The target is an aspartyl protease from Alicyclobacillus.

Target sequence: MKIEIVGGILMTSMTITHKGTTKTLDNMIIDTGSAHTWINLDAVEDDVDVAPEDGDQIVTAFGIGGRDIAIRKRIDRVDFGTFRASDFQVDFGRLDYGISGLIGLDLLMAGNFVLDLARLTLYQTEATTE

Starting minibinder sequence: SGVHFDVDKAMEKYIELRRKGKSVREALRAGLRLAFREANYEISDEKIERMIDSIVNNGDFTDETIRELVSLMLAAEENGANVTVIVEER

The two are predicted to dock like this:
């Protein structure tokens, strides 16, 4: 799949499905520095039911930018290029700058993605051997 | 269920008591009790203390962060959902 550079940032799209609602999220940032994939509540809360459910976690995350709050939830499906996963865990929290979210290492590793910066592409490779 | 908790009233009580010099724990207890009482919602003191522990034992939060945590915990209670609070370094 092709990716874009916008203002020096790697941008792409992702589709989520949860509780019968499917939403395509433009302005996703590819962020290999994030362990977890984040979805901006501002991008989904009017359309997708993100209310707390059994087994959800309230995450207080801290780092260089201070402290963030997210609800960590398993959603029904993620579609990202050729990668599809059911019951995939993502964080829902408020993010600045009108971005839809961060594609983290959890998703990139789950899909065995290769990031080709010379061609500005992401593609899945073969799983590692047993 | 159809129960709804008033986060605004909970946080107004919290802020009022903080301005009077009450501890974060005491102010949270009063705010959460007010929200549950106004909804006619029965909840054990032990569960209220566990909610408070989830906030106060995980850091020294701003009022804005406390409001966000209270909102999520009350939403979980509205849904009958058992949620946990975790702290992560990112």

All structures and changes in binding described here come from computation, not measurement.

What do p.Leu69Val and p.Val85Phe do to the binder, whose Leu69 touches target Ile69 and whose strand residue Val85 touches target Ile58? Predicted binding holds level, so the start remains the working design. Val69 keeps its helix contact, and Phe85 also reaches target Thr60, which loses a hydrogen bond to binder Ile86.

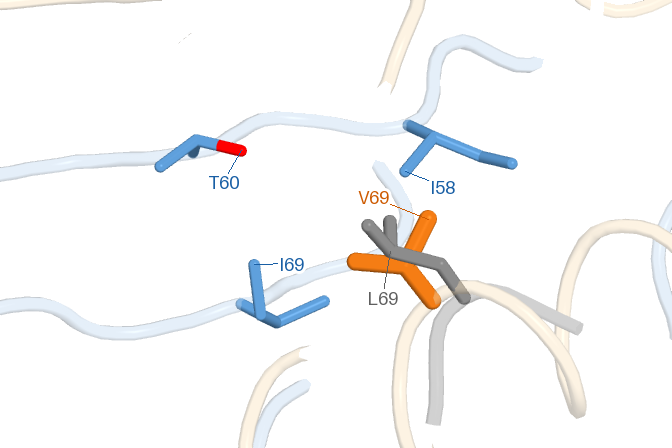
The p.Leu69Val swap, old side chain gray and new orange, with target Ile58, Thr60 and Ile69 in blue. Dashes in these pictures mark polar contacts in a single prediction; the description keeps to bonds found in a majority of the models.

Binder Val83 lies against target Asp56 and Ile58, while Glu88 forms a salt bridge with target Arg72. How do p.Val83Ile and p.Glu88Arg fare? The design is less likely to bind, by the model. Ile83 keeps the same neighbours, but Arg88 puts positive charge beside target Arg72, and backbone pairing with target Phe62 disappears. Repulsion is a plausible cause.

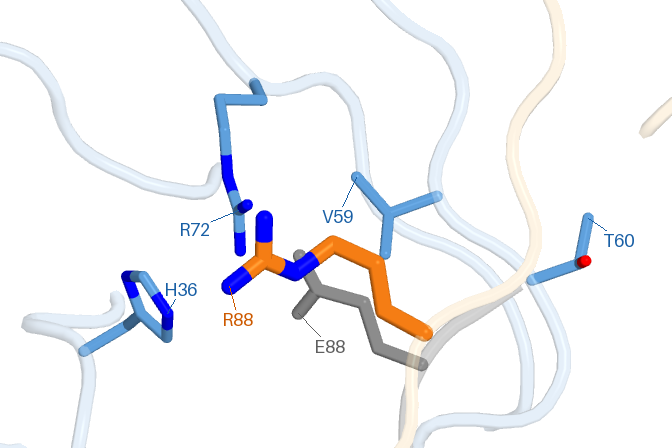
The p.Glu88Arg swap with target His36, Val59, Thr60 and Arg72.

What about p.Asn79Tyr and p.Ala81His, where the helix asparagine hydrogen-bonds to the backbone of target Pro52 and the loop alanine touches target Glu53? A large predicted loss follows. His81 bonds to target Asp54, but Tyr79 finds no stable partner, and binder Ala76 leaves Pro52. The two bulkier residues may unseat this end of the helix.

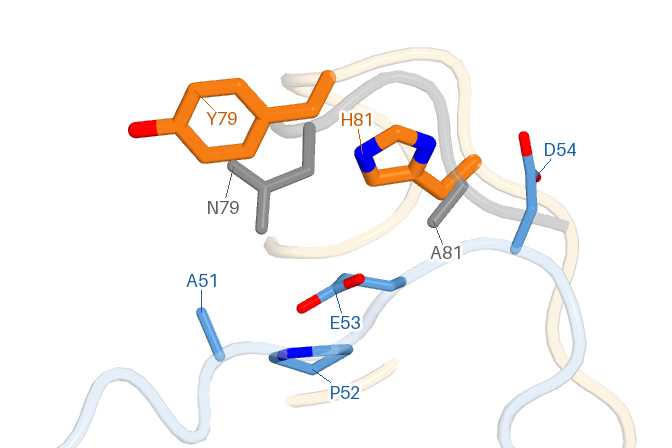
The p.Ala81His and p.Asn79Tyr swaps with target Ala51 through Asp54.

On the binder's helix, Thr65 grazes target Ile69 and Leu72 rests against target Ile58. What comes of p.Thr65Gln and p.Leu72Phe? They bring a predicted gain, and both enter the working design. Gln65 lies along target Arg67 and Ile69 and bonds to the Arg67 backbone. Phe72 spreads across target Leu41, Ile58, Ile69, Ala70 and Ile71. Longer polar reach and fuller hydrophobic packing could each contribute.

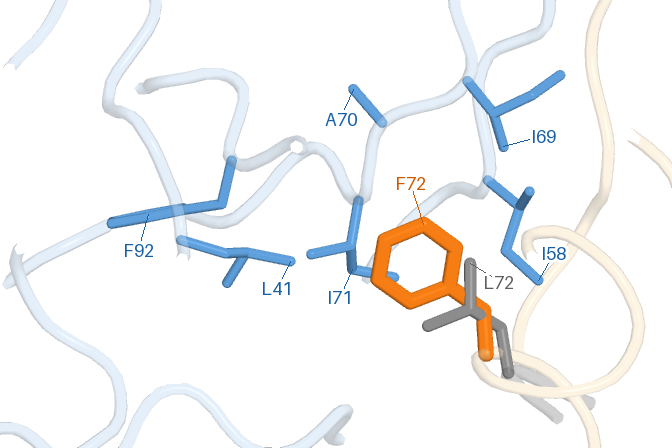
The p.Leu72Phe swap with target Leu41, Ile58, Ile69, Ala70, Ile71 and Phe92.

Do p.Asp60Ala and p.Glu89Gln matter, given that the aspartate's backbone bonds to target Arg67 and the glutamate touches target Phe62? The model sees little difference, and neither is kept. Both contacts survive, probably because neither requires a charged side chain.

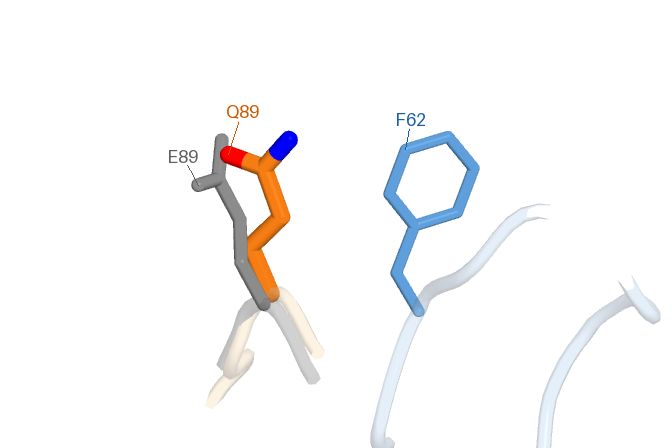
The p.Glu89Gln swap beside target Phe62.

Binder Ala76 faces target Pro52, and Ile86 covers target Gln57 and Val59 while pairing with that strand's backbone. What follows from p.Ala76Glu and p.Ile86Trp? The design is far less likely to bind, by the model. It cannot be placed reliably on the target, so no contacts explain the result, though crowding is possible at either site.

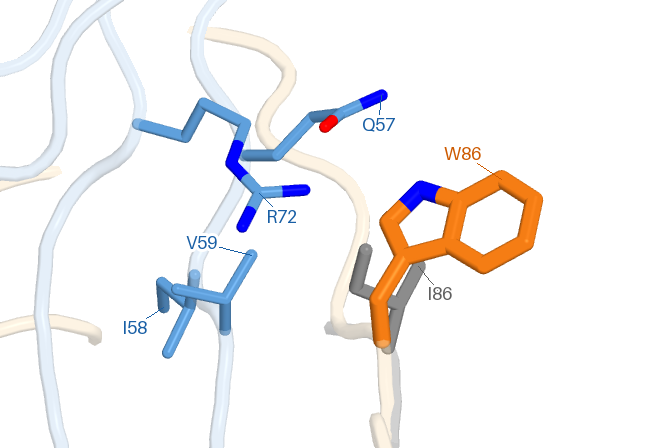
The p.Ile86Trp swap with target Gln57, Ile58, Val59 and Arg72.

With binder Phe72 on the hydrophobic patch and Ala81 beside target Glu53, how do p.Phe72Tyr and p.Ala81Ile compare? The result is a predicted loss. Tyr72 bonds to target Asp56 and abandons target Leu41, Ile69 and Ala70, while Ile81 spans target Pro52 to Asp54. The hydroxyl may draw the ring toward a polar partner and out of its seat.

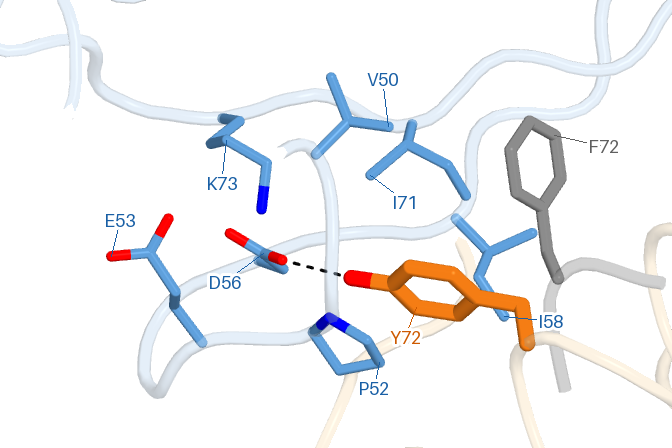
The p.Phe72Tyr swap with target Pro52, Asp56, Ile58 and Ile71.

What happens when p.Ala75Ile alters a helix contact with target Pro52 and p.Glu88Met replaces the partner of target Arg72? The predicted loss is large. Ile75 still meets Pro52 and Met88 touches Arg72, but the salt bridge and the backbone bond from binder position 88 to target Phe62 are gone. Nonpolar contact seems a poor substitute, although bulk at 75 may also cost.

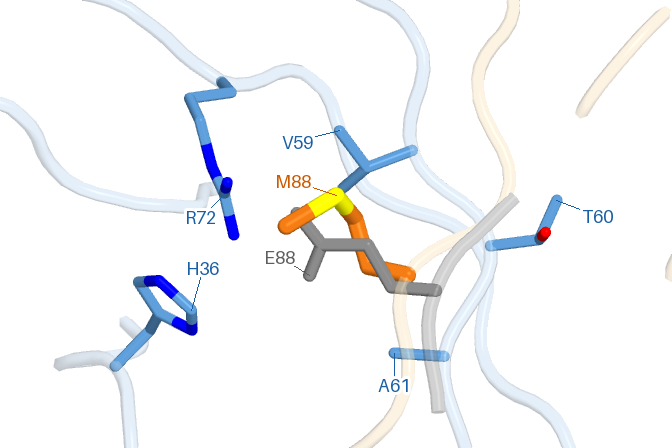
The p.Glu88Met swap with target His36, Val59 and Arg72.

Binder Gln65 bonds to the backbone of target Arg67, and Glu88 pairs with target Arg72. Where do p.Gln65Trp and p.Glu88Thr lead? Binding becomes much less likely, by the model. Trp65 contacts target Thr60, Arg67 and Ile69 without the hydrogen bond, and Thr88 touches target Ala61 without the salt bridge. The added packing apparently cannot repay the missing polar links.

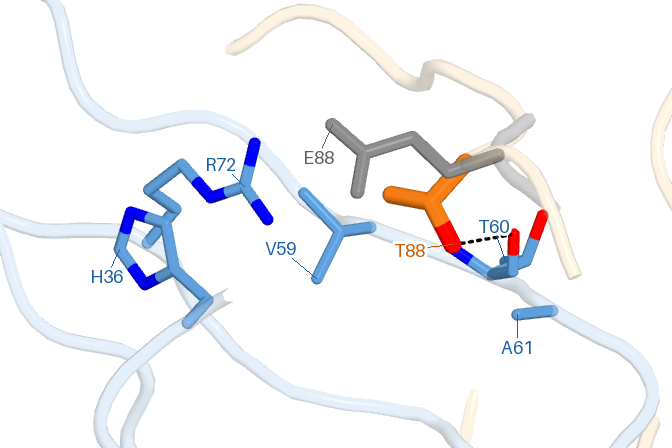
The p.Glu88Thr swap with target Thr60, Ala61 and Arg72.

How does the binder take p.Ala76Trp, facing target Pro52, together with p.Val83Leu, beside target Asp56 and Ile58? It suffers a large predicted loss. Trp76 reaches widely, adding target Asp56, Gln57, Ile58 and Ile71, yet Leu83 leaves Asp56 and binder Asn82 loses its backbone bond to target Gly55. The big ring may displace the neighbouring binder loop.

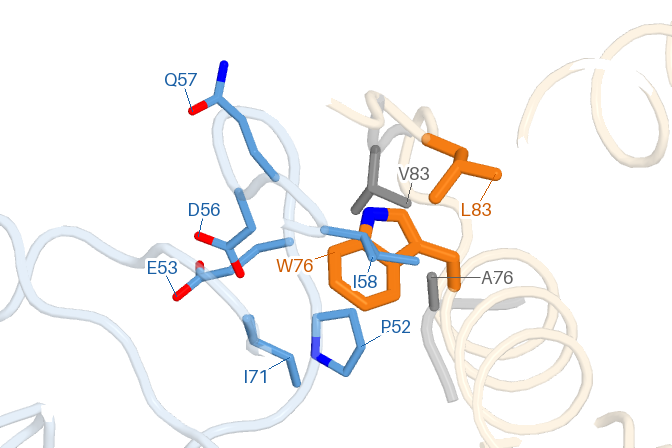
The p.Ala76Trp and p.Val83Leu swaps with target Pro52, Asp56, Ile58 and Ile71.

Binder Asp60 holds target Arg67 through its backbone, and Phe72 covers the hydrophobic patch. What is the effect of p.Asp60Pro and p.Phe72Ile? This design is less likely to bind, by the model. Pro60 preserves the bond, but Ile72 reaches only target Ile58 and Ile71, suggesting that the shorter, branched side chain underfills the patch.

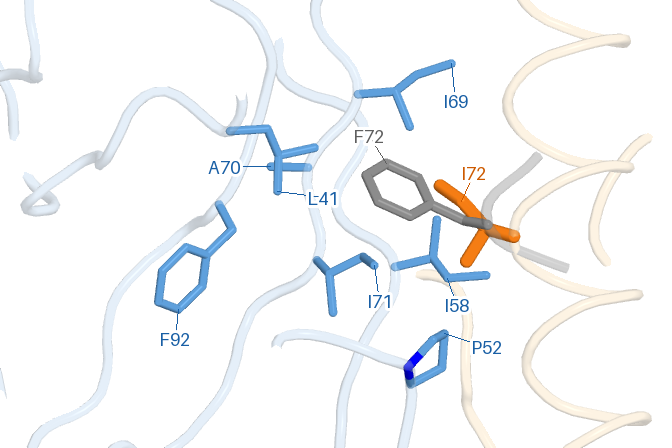
The p.Phe72Ile swap with target Leu41, Ile58, Ile69 and Ile71.

What if p.Phe61Glu replaces the loop ring against target Thr60, Arg67 and Ile69, while p.Asn79Tyr replaces the side chain bonded to target Pro52? The prediction hardly moves, and the working design stands. Binder Glu61 and Asp60 form salt bridges with Arg67, and Tyr79 touches target Ala51, perhaps offsetting lost packing and hydrogen bonds. Tyr79 is thus tolerable in this setting.

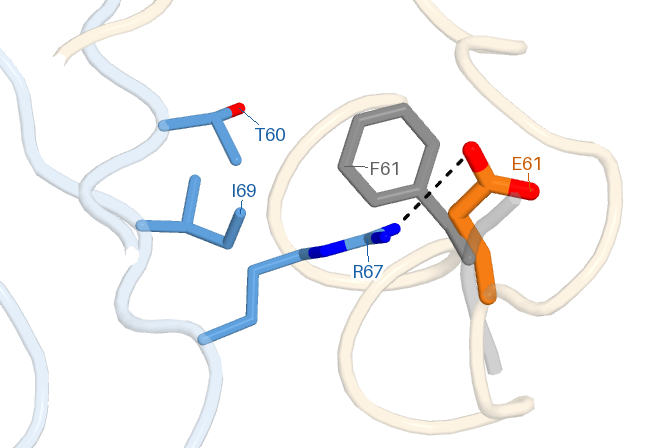
The p.Phe61Glu swap with target Thr60, Arg67 and Ile69.

Binder Gly59 only brushes target Arg67, whereas Val85 sits against target Ile58. How do p.Gly59Gln and p.Val85Asp turn out? They give a predicted loss. Gln59 makes no lasting contact, Asp85 scarcely reaches Ile58, and backbone bonds from binder Asn82 and Thr84 disappear. A charge facing a hydrophobic residue probably disturbs the strand pairing.

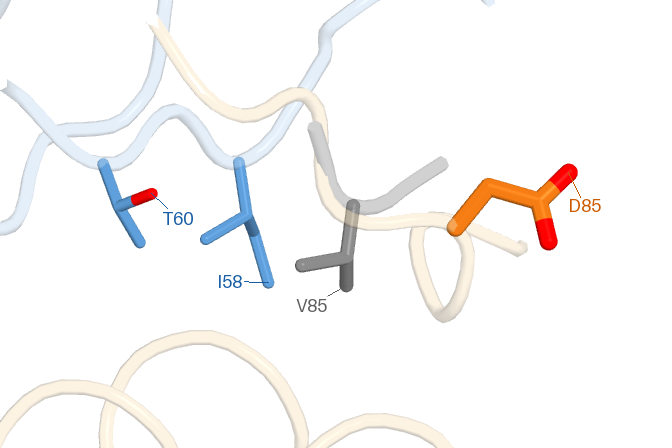
The p.Val85Asp swap with target Ile58 and Thr60.

What results from p.Phe61Gln, at the ring touching target Thr60, Arg67 and Ile69, plus p.Thr84Trp, where the backbone pairs with target Asp56 and Ile58? By the model, binding is less likely. Gln61 merely skims Arg67, and Trp84 pairs only with Ile58. Unlike glutamate, glutamine at 61 offers no salt bridge in exchange for the ring, which may be part of the cost.

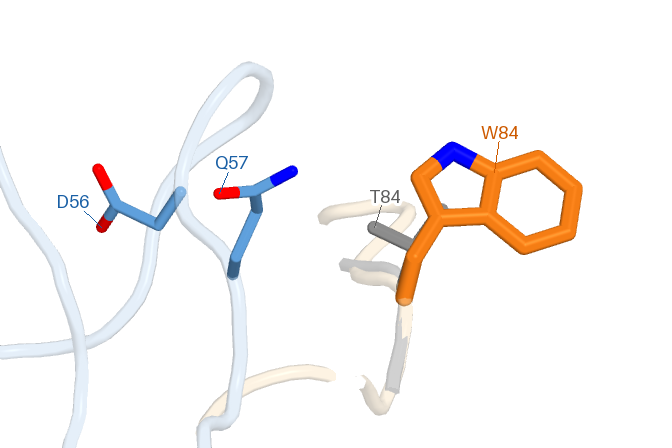
The p.Thr84Trp swap with target Asp56 and Gln57.

Binder Asn58 lightly touches target Thr60 and Arg67, and Glu68, on the next helix, leans on target Ile69. What do p.Asn58Ser and p.Glu68Ala bring? The design is more likely to bind, by the model, and becomes the working design. The smaller residues keep the same contacts, leaving the gain unexplained. Removing a charge beside hydrophobic Ile69 is one possibility.

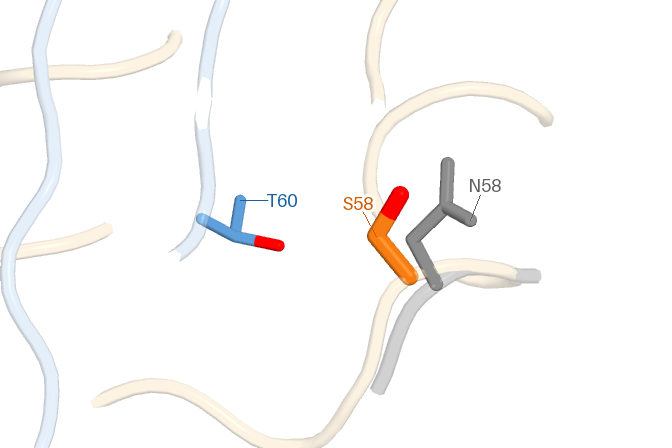
The p.Asn58Ser swap near target Thr60.

How about p.Met73Phe, at a helix position just reaching target Ile58, with p.Ile86Ala, over target Gln57 and Val59? A loss is predicted. Phe73 settles against Ile58, while Ala86 retains the strand pairing but gives up the side-chain contacts. This suggests that the strand benefits from packing as well as hydrogen bonds.

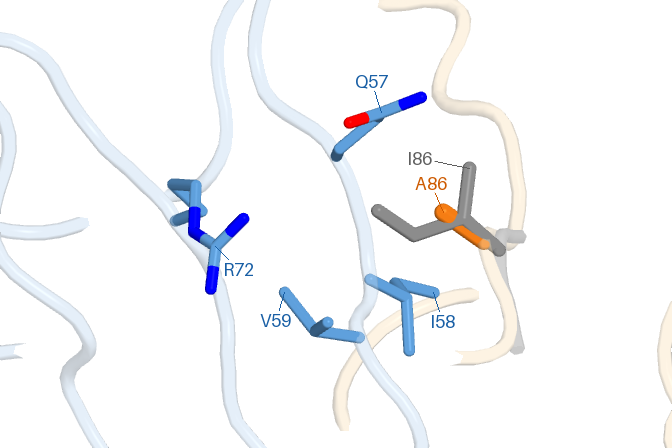
The p.Ile86Ala swap with target Gln57, Ile58, Val59 and Arg72.

Binder Asp60 now only grazes target Arg67, whose backbone bonds to binder Gln65. Do p.Asp60Arg and p.Gln65Glu shift the balance? Binding is about as likely as before, by the model, so neither carries forward. The Arg60 backbone bonds to Arg67, and Glu65 trades its hydrogen bond for a salt bridge there, apparently an even exchange.

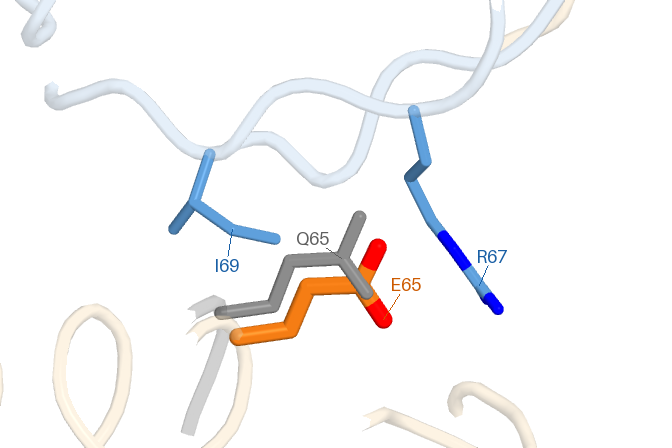
The p.Gln65Glu swap with target Arg67 and Ile69.

What do p.Phe72Met and p.Met73Ser do, when the ring spans the hydrophobic patch and its neighbour hardly meets target Ile58? They produce a large predicted loss. Met72 keeps target Ile58, Ile69 and Ala70 but misses Leu41 and Ile71, while Ser73 stays marginal. A flexible chain may fill the patch poorly, and serine may also weaken the helix.

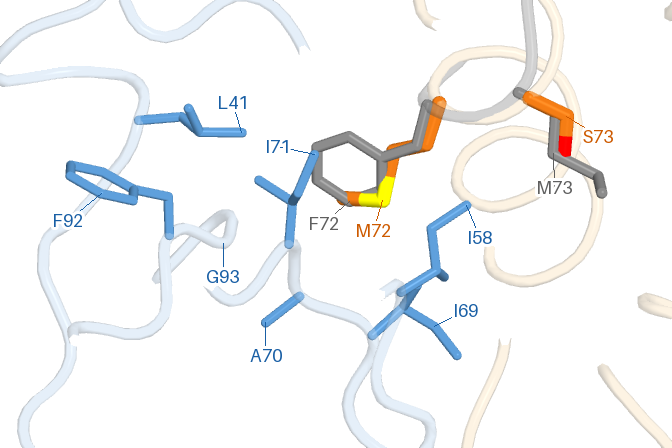
The p.Phe72Met and p.Met73Ser swaps with target Leu41, Ile58, Ile69, Ala70 and Ile71.

Binder Thr84 pairs with the backbone of target Ile58, and Glu89 lies against target Phe62. How do p.Thr84Tyr and p.Glu89Leu perform? The model finds this design less likely to bind. Both contacts persist, so the cause is unclear, although binder Asn79 loses its bond to target Pro52.

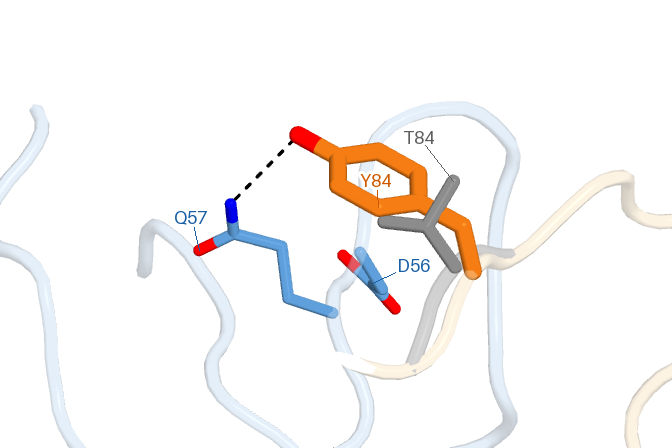
The p.Thr84Tyr swap with target Asp56 and Gln57.

The best design overall carries p.Asn58Ser, p.Thr65Gln, p.Glu68Ala and p.Leu72Phe. It is far more likely to bind than the start, by the model, and its interface is predicted with confidence.

Final sequence: SGVHFDVDKAMEKYIELRRKGKSVREALRAGLRLAFREANYEISDEKIERMIDSIVNSGDFTDEQIRALVSFMLAAEENGANVTVIVEER

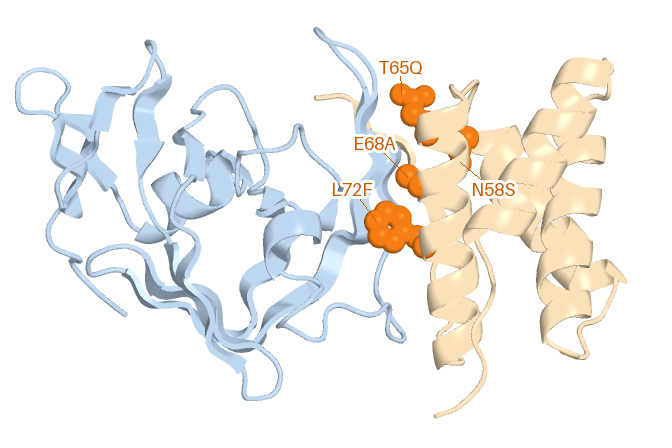
The whole final complex, target pale blue and binder pale orange, with side chains that differ from the start as orange spheres.

Against this target, the predictions favor a binder helix over the hydrophobic patch and a binder strand paired with target Ile58 to Phe62. On the helix, they favor phenylalanine at 72 over smaller or hydroxyl-bearing side chains, glutamine or glutamate at 65 to reach target Arg67, and alanine at 68, 75 and 76. Nearby, binder Ser58 belongs to the best combination, and position 61 can offer either a ring or a negative charge to Arg67.

Along the binder strand, they favor glutamate at 88 opposite target Arg72, hydrophobic side chains at 85 and 86, and modest threonine at 84. Predicted losses accompany bulk at binder 75, 76, 81, 83 or 84, aspartate at 85, alanine or tryptophan at 86, and every tested replacement of Glu88. Because the swaps come in pairs, each preference for a single position remains an inference.